The target was a thioesterase domain-containing protein, and the binding site spanned several of its strands and their adjoining loops.

Target sequence: MNQQTYAFTLEMEVRDYECDMQGIVNNSVYQNYLEHARHVYLKTVGIDFKEFTERGINLVVVRAELDYKLPLQSGDRFRVGLNMVRQSPLRFAFYQDILRLPDMKPAVKARIIGTALNGRGRPEIPAELEALMQPGE

Starting binder, an 89-residue helical miniprotein: GKSVTKYYEDEGLLEVYLSMDEWFEELFEKYKDDLELFLEELKKEGKRYLEKALDKLEEEDPDFDEEEIIKDFKDLAAYYTKKIKKLLQ

Here is the predicted structure of the unmutated complex.
């Protein structure tokens, strides 16, 4: 049994317009699922994106690594799990899994590396994000 | 099935910071088992690396704050030094 502990999970369903003519989810769509889960997570834990914008804080992704394990199909339900980890003093990483339901088989395993730019365009992770991050390895 | 996407290029200040961060990670991975060698290599190569990074910024983004970059370089050095000390405990 694969027992993963996630700081956050979000259940979603594949929509027909996300698929090609064979009913298979286009590879680019998985990044949208991952991004949506990150956005919802951060809002859920109290990050105010409007306030960040007013402070000039810009969260940016600088690298996305996706391993495509099995294709999702039209009508499939899935769960996106994530953990936010400090990668370095300047970078954070989201480790995200897309798990097909109900069998919990991994469809995608991803590492999304980002940083926060302050109002002067310099990487500087705000305290609100510091509080969310698990220690790096 | 593997895909890698890099979203940011041609942003002078950000590019320098990401390169600096990667440089430290590479140095750490190479010398993490020997703090003395890590510090020796950092001392030997760090000044040259920092000067090269600042020269690049002067050409591409002359409004940068040099003192902030030097501080951030030193903070990275301290971070990885502490990390190696913990690993070797």
């Amino acid at each position: 049994m694969n027992q993963q502990t996630y700081a956050f999970t979000l259940e979603m369903e594949v929509r027909d317009y996300e698929c090609d003519m064979q009913g298979i989810v286009n590879n680019s769509v998985y990044q949208n699922y991952l991004e949506h889960a990150r956005h919802v997570y951060l809002k859920t834990v109290g990050i105010d994106f409007k306030e960040f914008t007013e402070r000039g804080i810009n969260l940016v992704v600088v690298r996305a690594e996706l391993d495509y394990k099995l294709p999702l199909q039209s009508g499939d339900r899935f769960r996106v799990g994530l953990n936010m980890v400090r990668q370095s003093p300047l970078r954070f990483a989201f480790y995200q899994d897309i798990l097909r339901l109900p069998d919990m088989k991994p469809a995608v395993k991803a590492r999304i590396i980002g940083t926060a730019l302050n109002g002067r365009g310099r990487p500087e992770i705000p305290a609100e994000l510091e509080a969310l991050m698990q220690p790096g390895e | 099935g593997k895909s890698v996407t890099k979203y940011y290029e041609d942003e002078g200040l950000l590019e320098v910071y990401l390169s600096m961060d990667e440089w430290f990670e590479e140095l750490f991975e190479k010398y993490k088992d020997d703090l003395e060698l890590f510090l020796e290599e950092l001392k030997k190569e760090g000044k040259r690396y920092l000067e090269k990074a600042l020269d690049k910024l002067e050409e591409e983004d002359p409004d940068f704050d040099e003192e902030e970059i030097i501080k951030d370089f030193k903070d990275l050095a301290a971070y990885y030094t502490k990390k190696i000390k913990k690993l070797l405990q």

The target offered hydrophobic surface at V60, V62 and L117, a stretch from Q87 to R91, and a loop from R120 to P123. The binder initially faced it with helices 1 and 3. All structures were predicted, and every effect on binding was judged from a model's assessment of the interface, with nothing measured. Each step mutated the template, meaning the best design so far, and was compared with it.

Step 1 combined Y8M, L14I and E25R, all in helix 1, and was computed to be unfavorable. Y8 had rested on the target's V60, V61 and V62, whereas methionine only grazed V62. Isoleucine kept leucine's contact with target L117. Reversing the charge at position 25 removed a salt bridge to target R91, a plausible cost, and the binder shifted. The starting design remained the template.

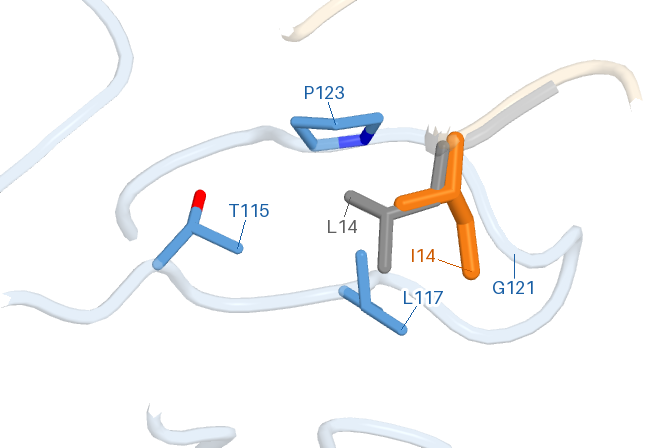
L14I near target T115, L117, G121 and P123, with the old side chain gray, the new one orange and target residues blue. In every panel, a dashed line is a polar contact in that particular model; some don't hold up in repeat predictions, and the text doesn't count them.

Step 2, with Y8L, L76M and Y79W, was superior by the score. In helix 3, methionine preserved the packing against target P89 and L90, while the larger tryptophan ring covered target S88 as well as P89. The binder moved, and position 8 lost its hold on the target's strand. Broader coverage around P89 may have outweighed that loss, though no mutation was tested alone. All three entered the template.

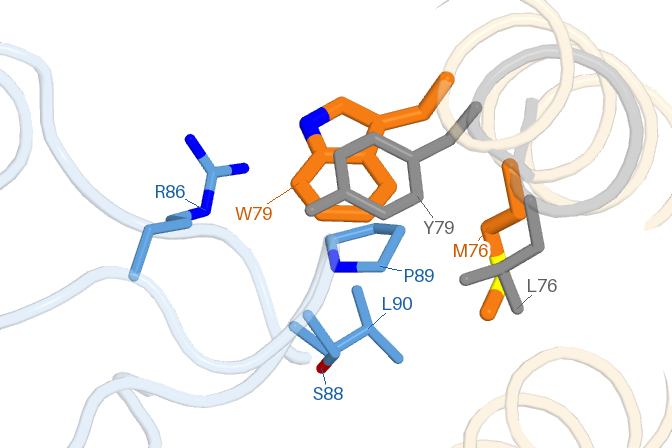
Y79W and L76M beside target R86, S88, P89 and L90.

In step 3, L14M and E25D were together predicted to be harmful. Methionine settled against target L117, which L14 had only brushed in this template. Aspartate, one carbon shorter than glutamate, lost the salt bridge to target R91, and binder L18 also lost contact with that arginine. The looser grip on R91 was a likely cause, and the pair was dropped.

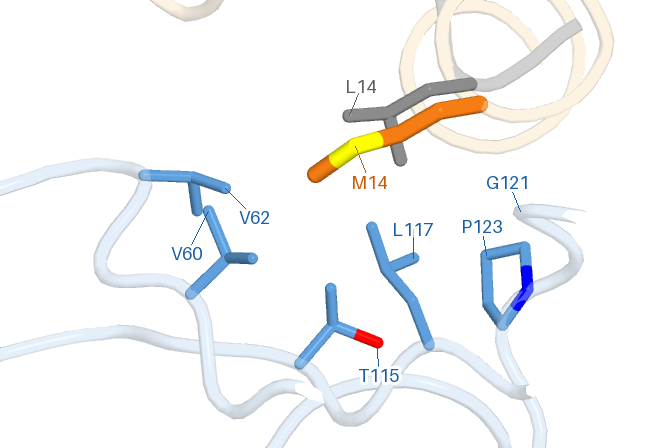
L14M among target V60, V62, T115, L117 and P123.

Step 4 introduced L8F, D21T and W79V and was far inferior by the score. The variant could not be placed reliably, leaving only the old contacts as clues. L8 had no stable partner, but D21 in helix 1 had engaged the target through a hydrogen bond to S88, packing against L90 and a salt bridge to R91. Threonine lacks that charge, and valine has much less surface than tryptophan, so either loss could have mattered.

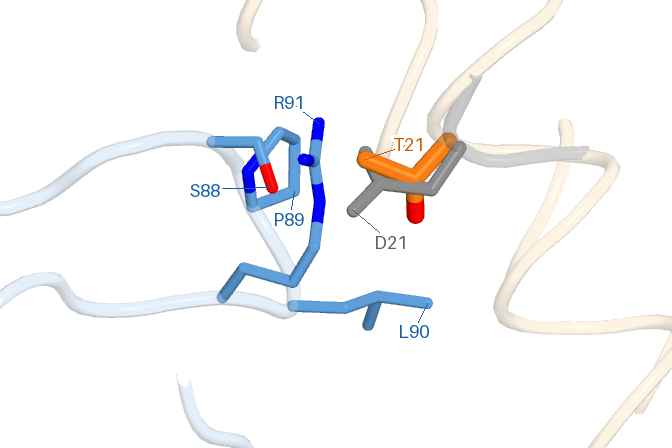
D21T with target S88, P89, L90 and R91, the variant overlaid on the template's pose.

Y17I, M76I and W79E, in step 5, were computed to be strongly unfavorable. Again no dependable pose emerged. Y17 in helix 1 had spanned two target loops, touching L90, R122 and P123, while M76 and W79 had both lain against target P89. Removing two aromatic rings and bringing a charge to a largely nonpolar patch probably undermined this packing.

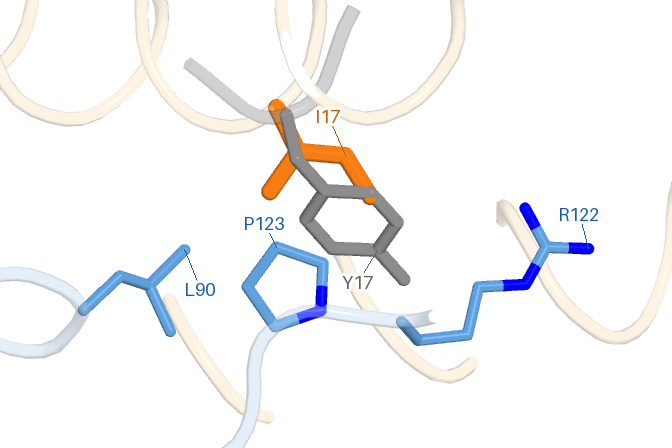
Y17I with target L90, R122 and P123.

Step 6 brought D34S, E58K and E68R, a set predicted to be helpful. Position 34, in a loop, and position 58, in helix 2, had no lasting target contact before or after. In helix 3, E68 had formed salt bridges to target R120 and R122; arginine gave these up and lay against R122 despite their like charges. The contacts did not explain the gain, but all three mutations were carried forward.

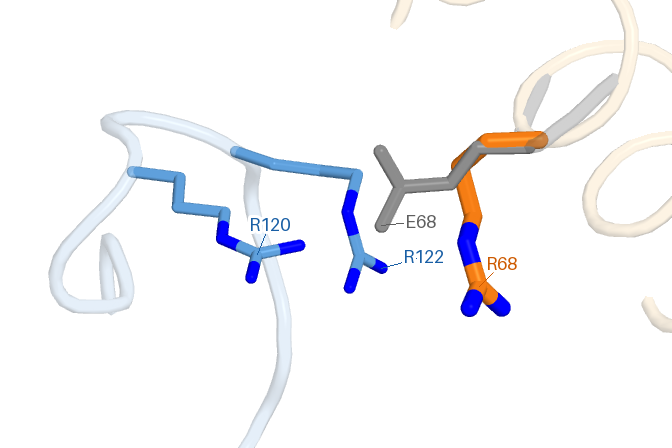
E68R beside target R120 and R122.

Step 7 tried Y17H, W79F and L87F, and the result was markedly inferior by the score. Histidine retained target L90 and P123 but not R122. F79 still covered target S88 and P89 and added R86, while binder position 87 lost its contact with target E137. As the binder repositioned, its D61 gained a salt bridge to target R122, but its D21 and R68 stopped packing against the target. These scattered losses may have added up.

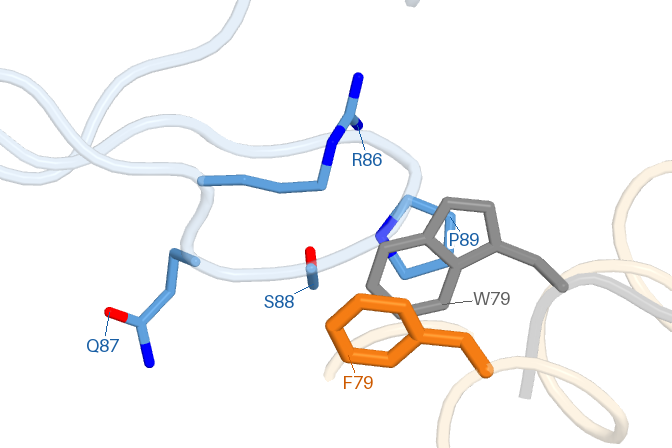
W79F against target R86, Q87, S88 and P89.

In step 8, Y17F, E22Y and Y80D were predicted to be very harmful. The binder's placement became uncertain. Y17F removed only a hydroxyl, and E22 had merely skimmed target R91, but Y80D replaced a helix 3 ring lying on target P89 with a small charged group. That looked the most disruptive chemically, although the effects could not be separated.

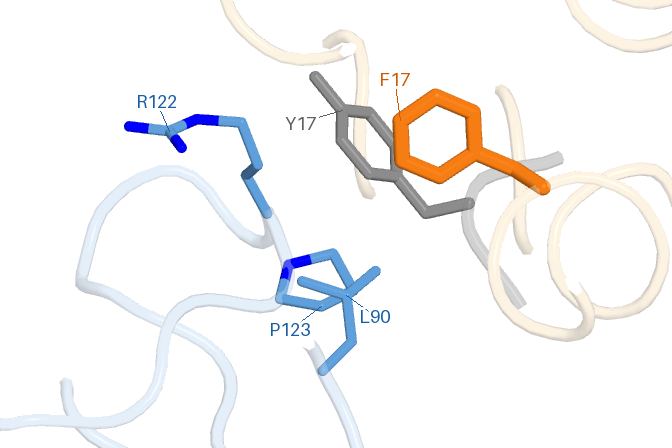
Y17F near target L90, R122 and P123, with the variant superimposed on the template's pose.

Step 9, comprising E25L, K86R and L87F, was computed to be unfavorable. E25 had made a hydrogen bond to target Q87 and a salt bridge to target R91, neither of which a leucine side chain can form. Binder position 86 stayed out of contact, and position 87 again let go of target E137. The pose changed, and a new backbone hydrogen bond between binder L18 and target R91 apparently did not compensate.

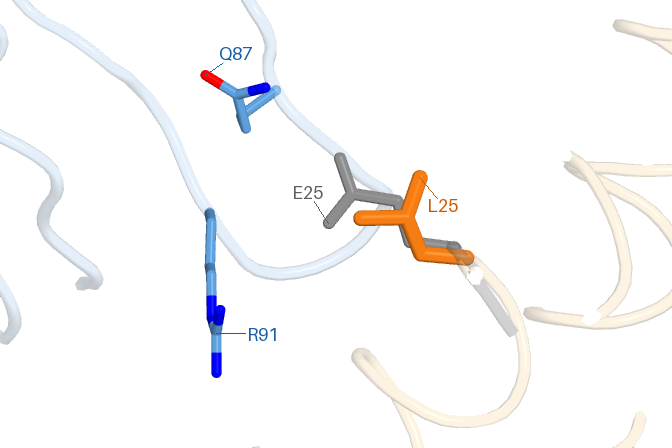
E25L with target Q87 and R91.

Step 10 paired E25D with K71Q and came out inferior by the score. Aspartate kept the salt bridge to target R91 this time but lost the hydrogen bond to Q87. Since position 71 in helix 3 engaged the target in neither form, the result suggested that reach mattered at position 25 as well as charge.

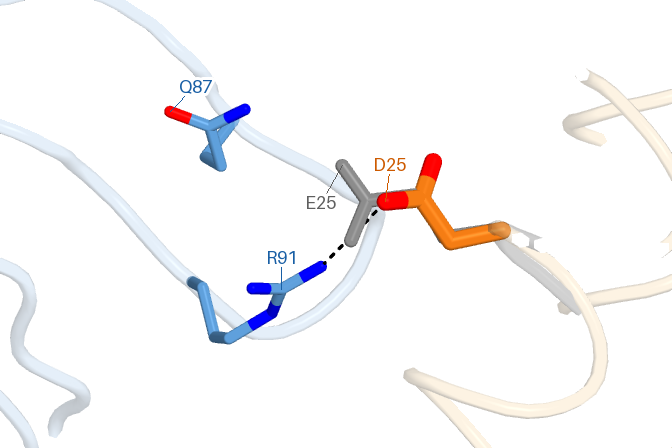
E25D beside target Q87 and R91.

E22Q, Y80D and K83E made up step 11 and were computed to be highly unfavorable. No trustworthy arrangement of the complex was found. E22 had only lightly touched target R91, as had K83 with target G136 and E137. Losing the Y80 ring from target P89 was the likelier cause, particularly as step 8 shared that mutation.

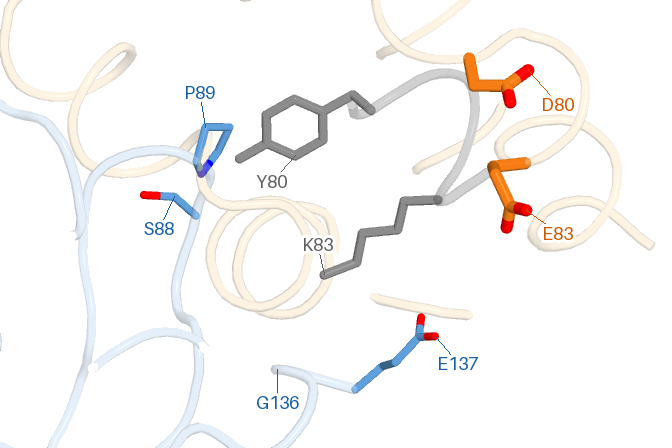
K83E and Y80D with target S88, P89, G136 and E137, the variant overlaid on the template's pose.

Step 12 combined L14M with L37E and was computed to be favorable. Position 14 exchanged a contact with target P123 for one with L117, while position 37 in helix 2 stayed off the interface. Nearby, binder L18 gained packing against target T115 and P123, and binder D21 gained a hydrogen bond to the backbone of target L90. Flexible methionine may have let helix 1 seat more closely, which would point to E25D as the problem in step 3, although the templates differed. Both mutations joined the template.

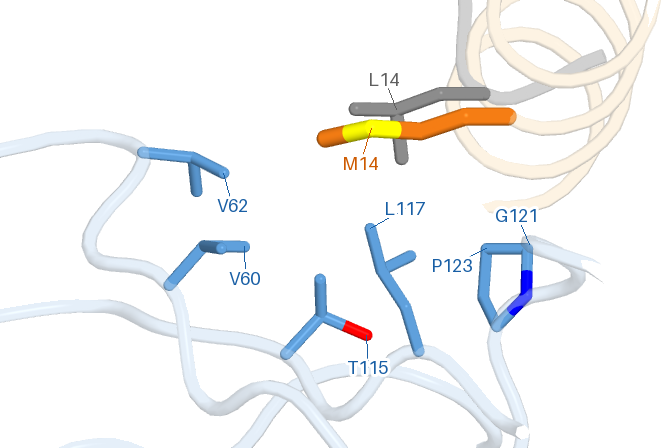
L14M with target V60, V62, T115, L117 and P123.

In step 13, E40K and R68E were predicted to be harmless, leaving the score about level. Position 40 in helix 2 had no target partner. Glutamate at position 68 kept the packing against target R122 and restored a salt bridge to it, perhaps to little effect because water competes for surface charges. The template was retained.

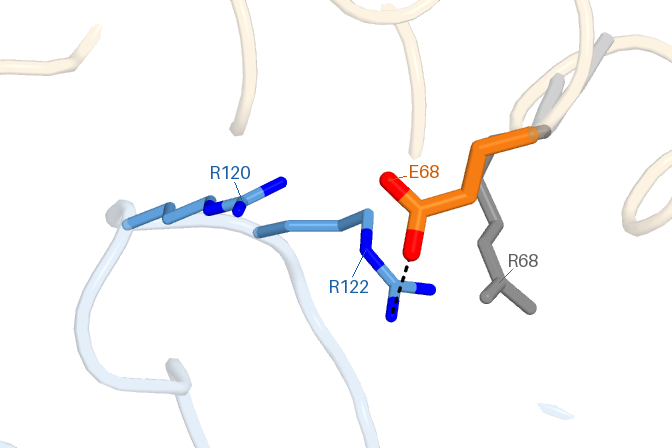
R68E near target R120 and R122.

Step 14, with Y7E, E25D and Y80F, was inferior by the score. Position 7 made no persistent contact in either form, and phenylalanine still rested on target P89. Aspartate once more reached target R91 but not Q87, the clearest visible loss.

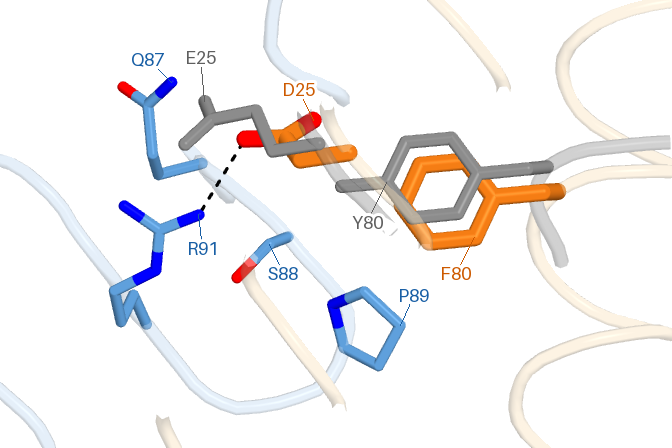
E25D and Y80F with target Q87, S88, P89 and R91.

K56F and Y80F, in step 15, were predicted to be harmful. Position 56 in helix 2 remained out of contact, and the ring at position 80 stayed on target P89, so the contacts offered no explanation. Either the missing tyrosine hydroxyl or the new hydrophobic group on helix 2 could have been responsible.

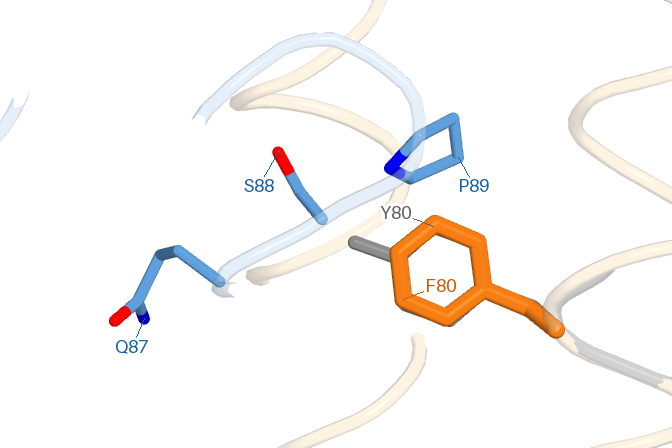
Y80F beside target Q87, S88 and P89.

Step 16 introduced T5S, G12K and E67K and was computed to be roughly neutral. None of these positions, in helices 1 and 3, held a consistent target contact before or after, which probably accounted for their tolerance. The mutations were not adopted.

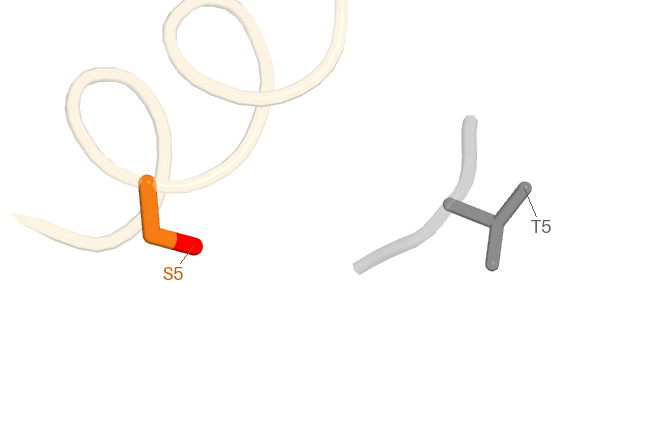
T5S, with the old binder overlaid on the new pose and no target residue near enough to draw.

Step 17 paired E25Q with R68Y and was far inferior by the score. Glutamine matches glutamate in length but is neutral, and it made only a hydrogen bond to target R91, losing the salt bridge and the link to Q87. Tyrosine left target R122 and scarcely reached R120, while binder D21 lost its bond to the backbone of target L90. Both mutations may have contributed.

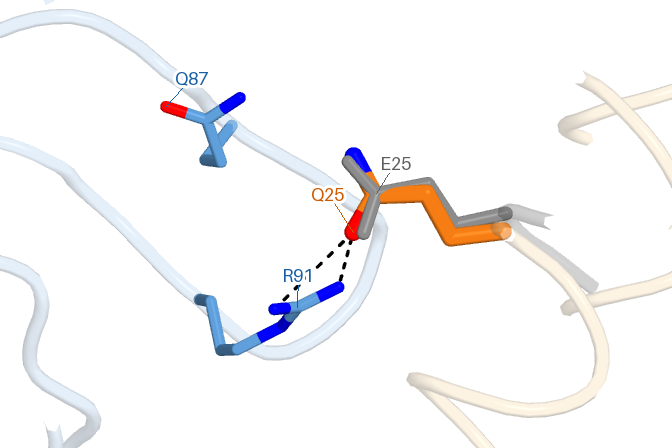
E25Q with target Q87 and R91.

The best design overall was the template from step 12, carrying Y8L, L14M, D34S, L37E, E58K, E68R, L76M and Y79W. It was far superior to the start by the score, and its interface was predicted with confidence.

Final sequence: GKSVTKYLEDEGLMEVYLSMDEWFEELFEKYKDSLEEFLEELKKEGKRYLEKALDKLKEEDPDFDEERIIKDFKDMAAWYTKKIKKLLQ

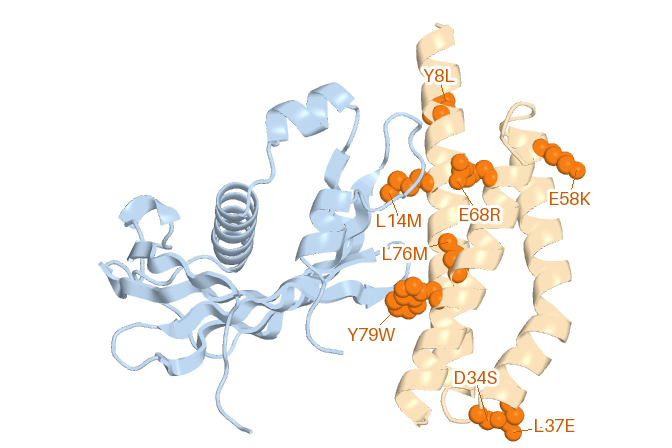
The whole final complex, with the target pale blue, the binder pale orange and side chains that differ from the start as orange spheres.

Because mutations always came in groups, the lessons for single positions are inferences. The predictions favored a binder that surrounded the target's Q87 to R91 stretch with acids from helix 1 and bulky side chains from helix 3. The acids were D21 and E25, both paired with target R91, with glutamate long enough to reach Q87 too. The bulky groups were M76, W79 and Y80, gathered on target P89. Binder Y17 bridged target L90 and the R122 loop, while hydrophobic M14 and L18 covered target L117, T115 and P123. Binder L13, D72 and R68 met target R122, and position 68 accepted a long side chain of either charge. The predictions disfavored designs that shortened or neutralized E25, removed the charge of D21, replaced Y17 or Y80 even with another ring, or put small or acidic residues against target P89.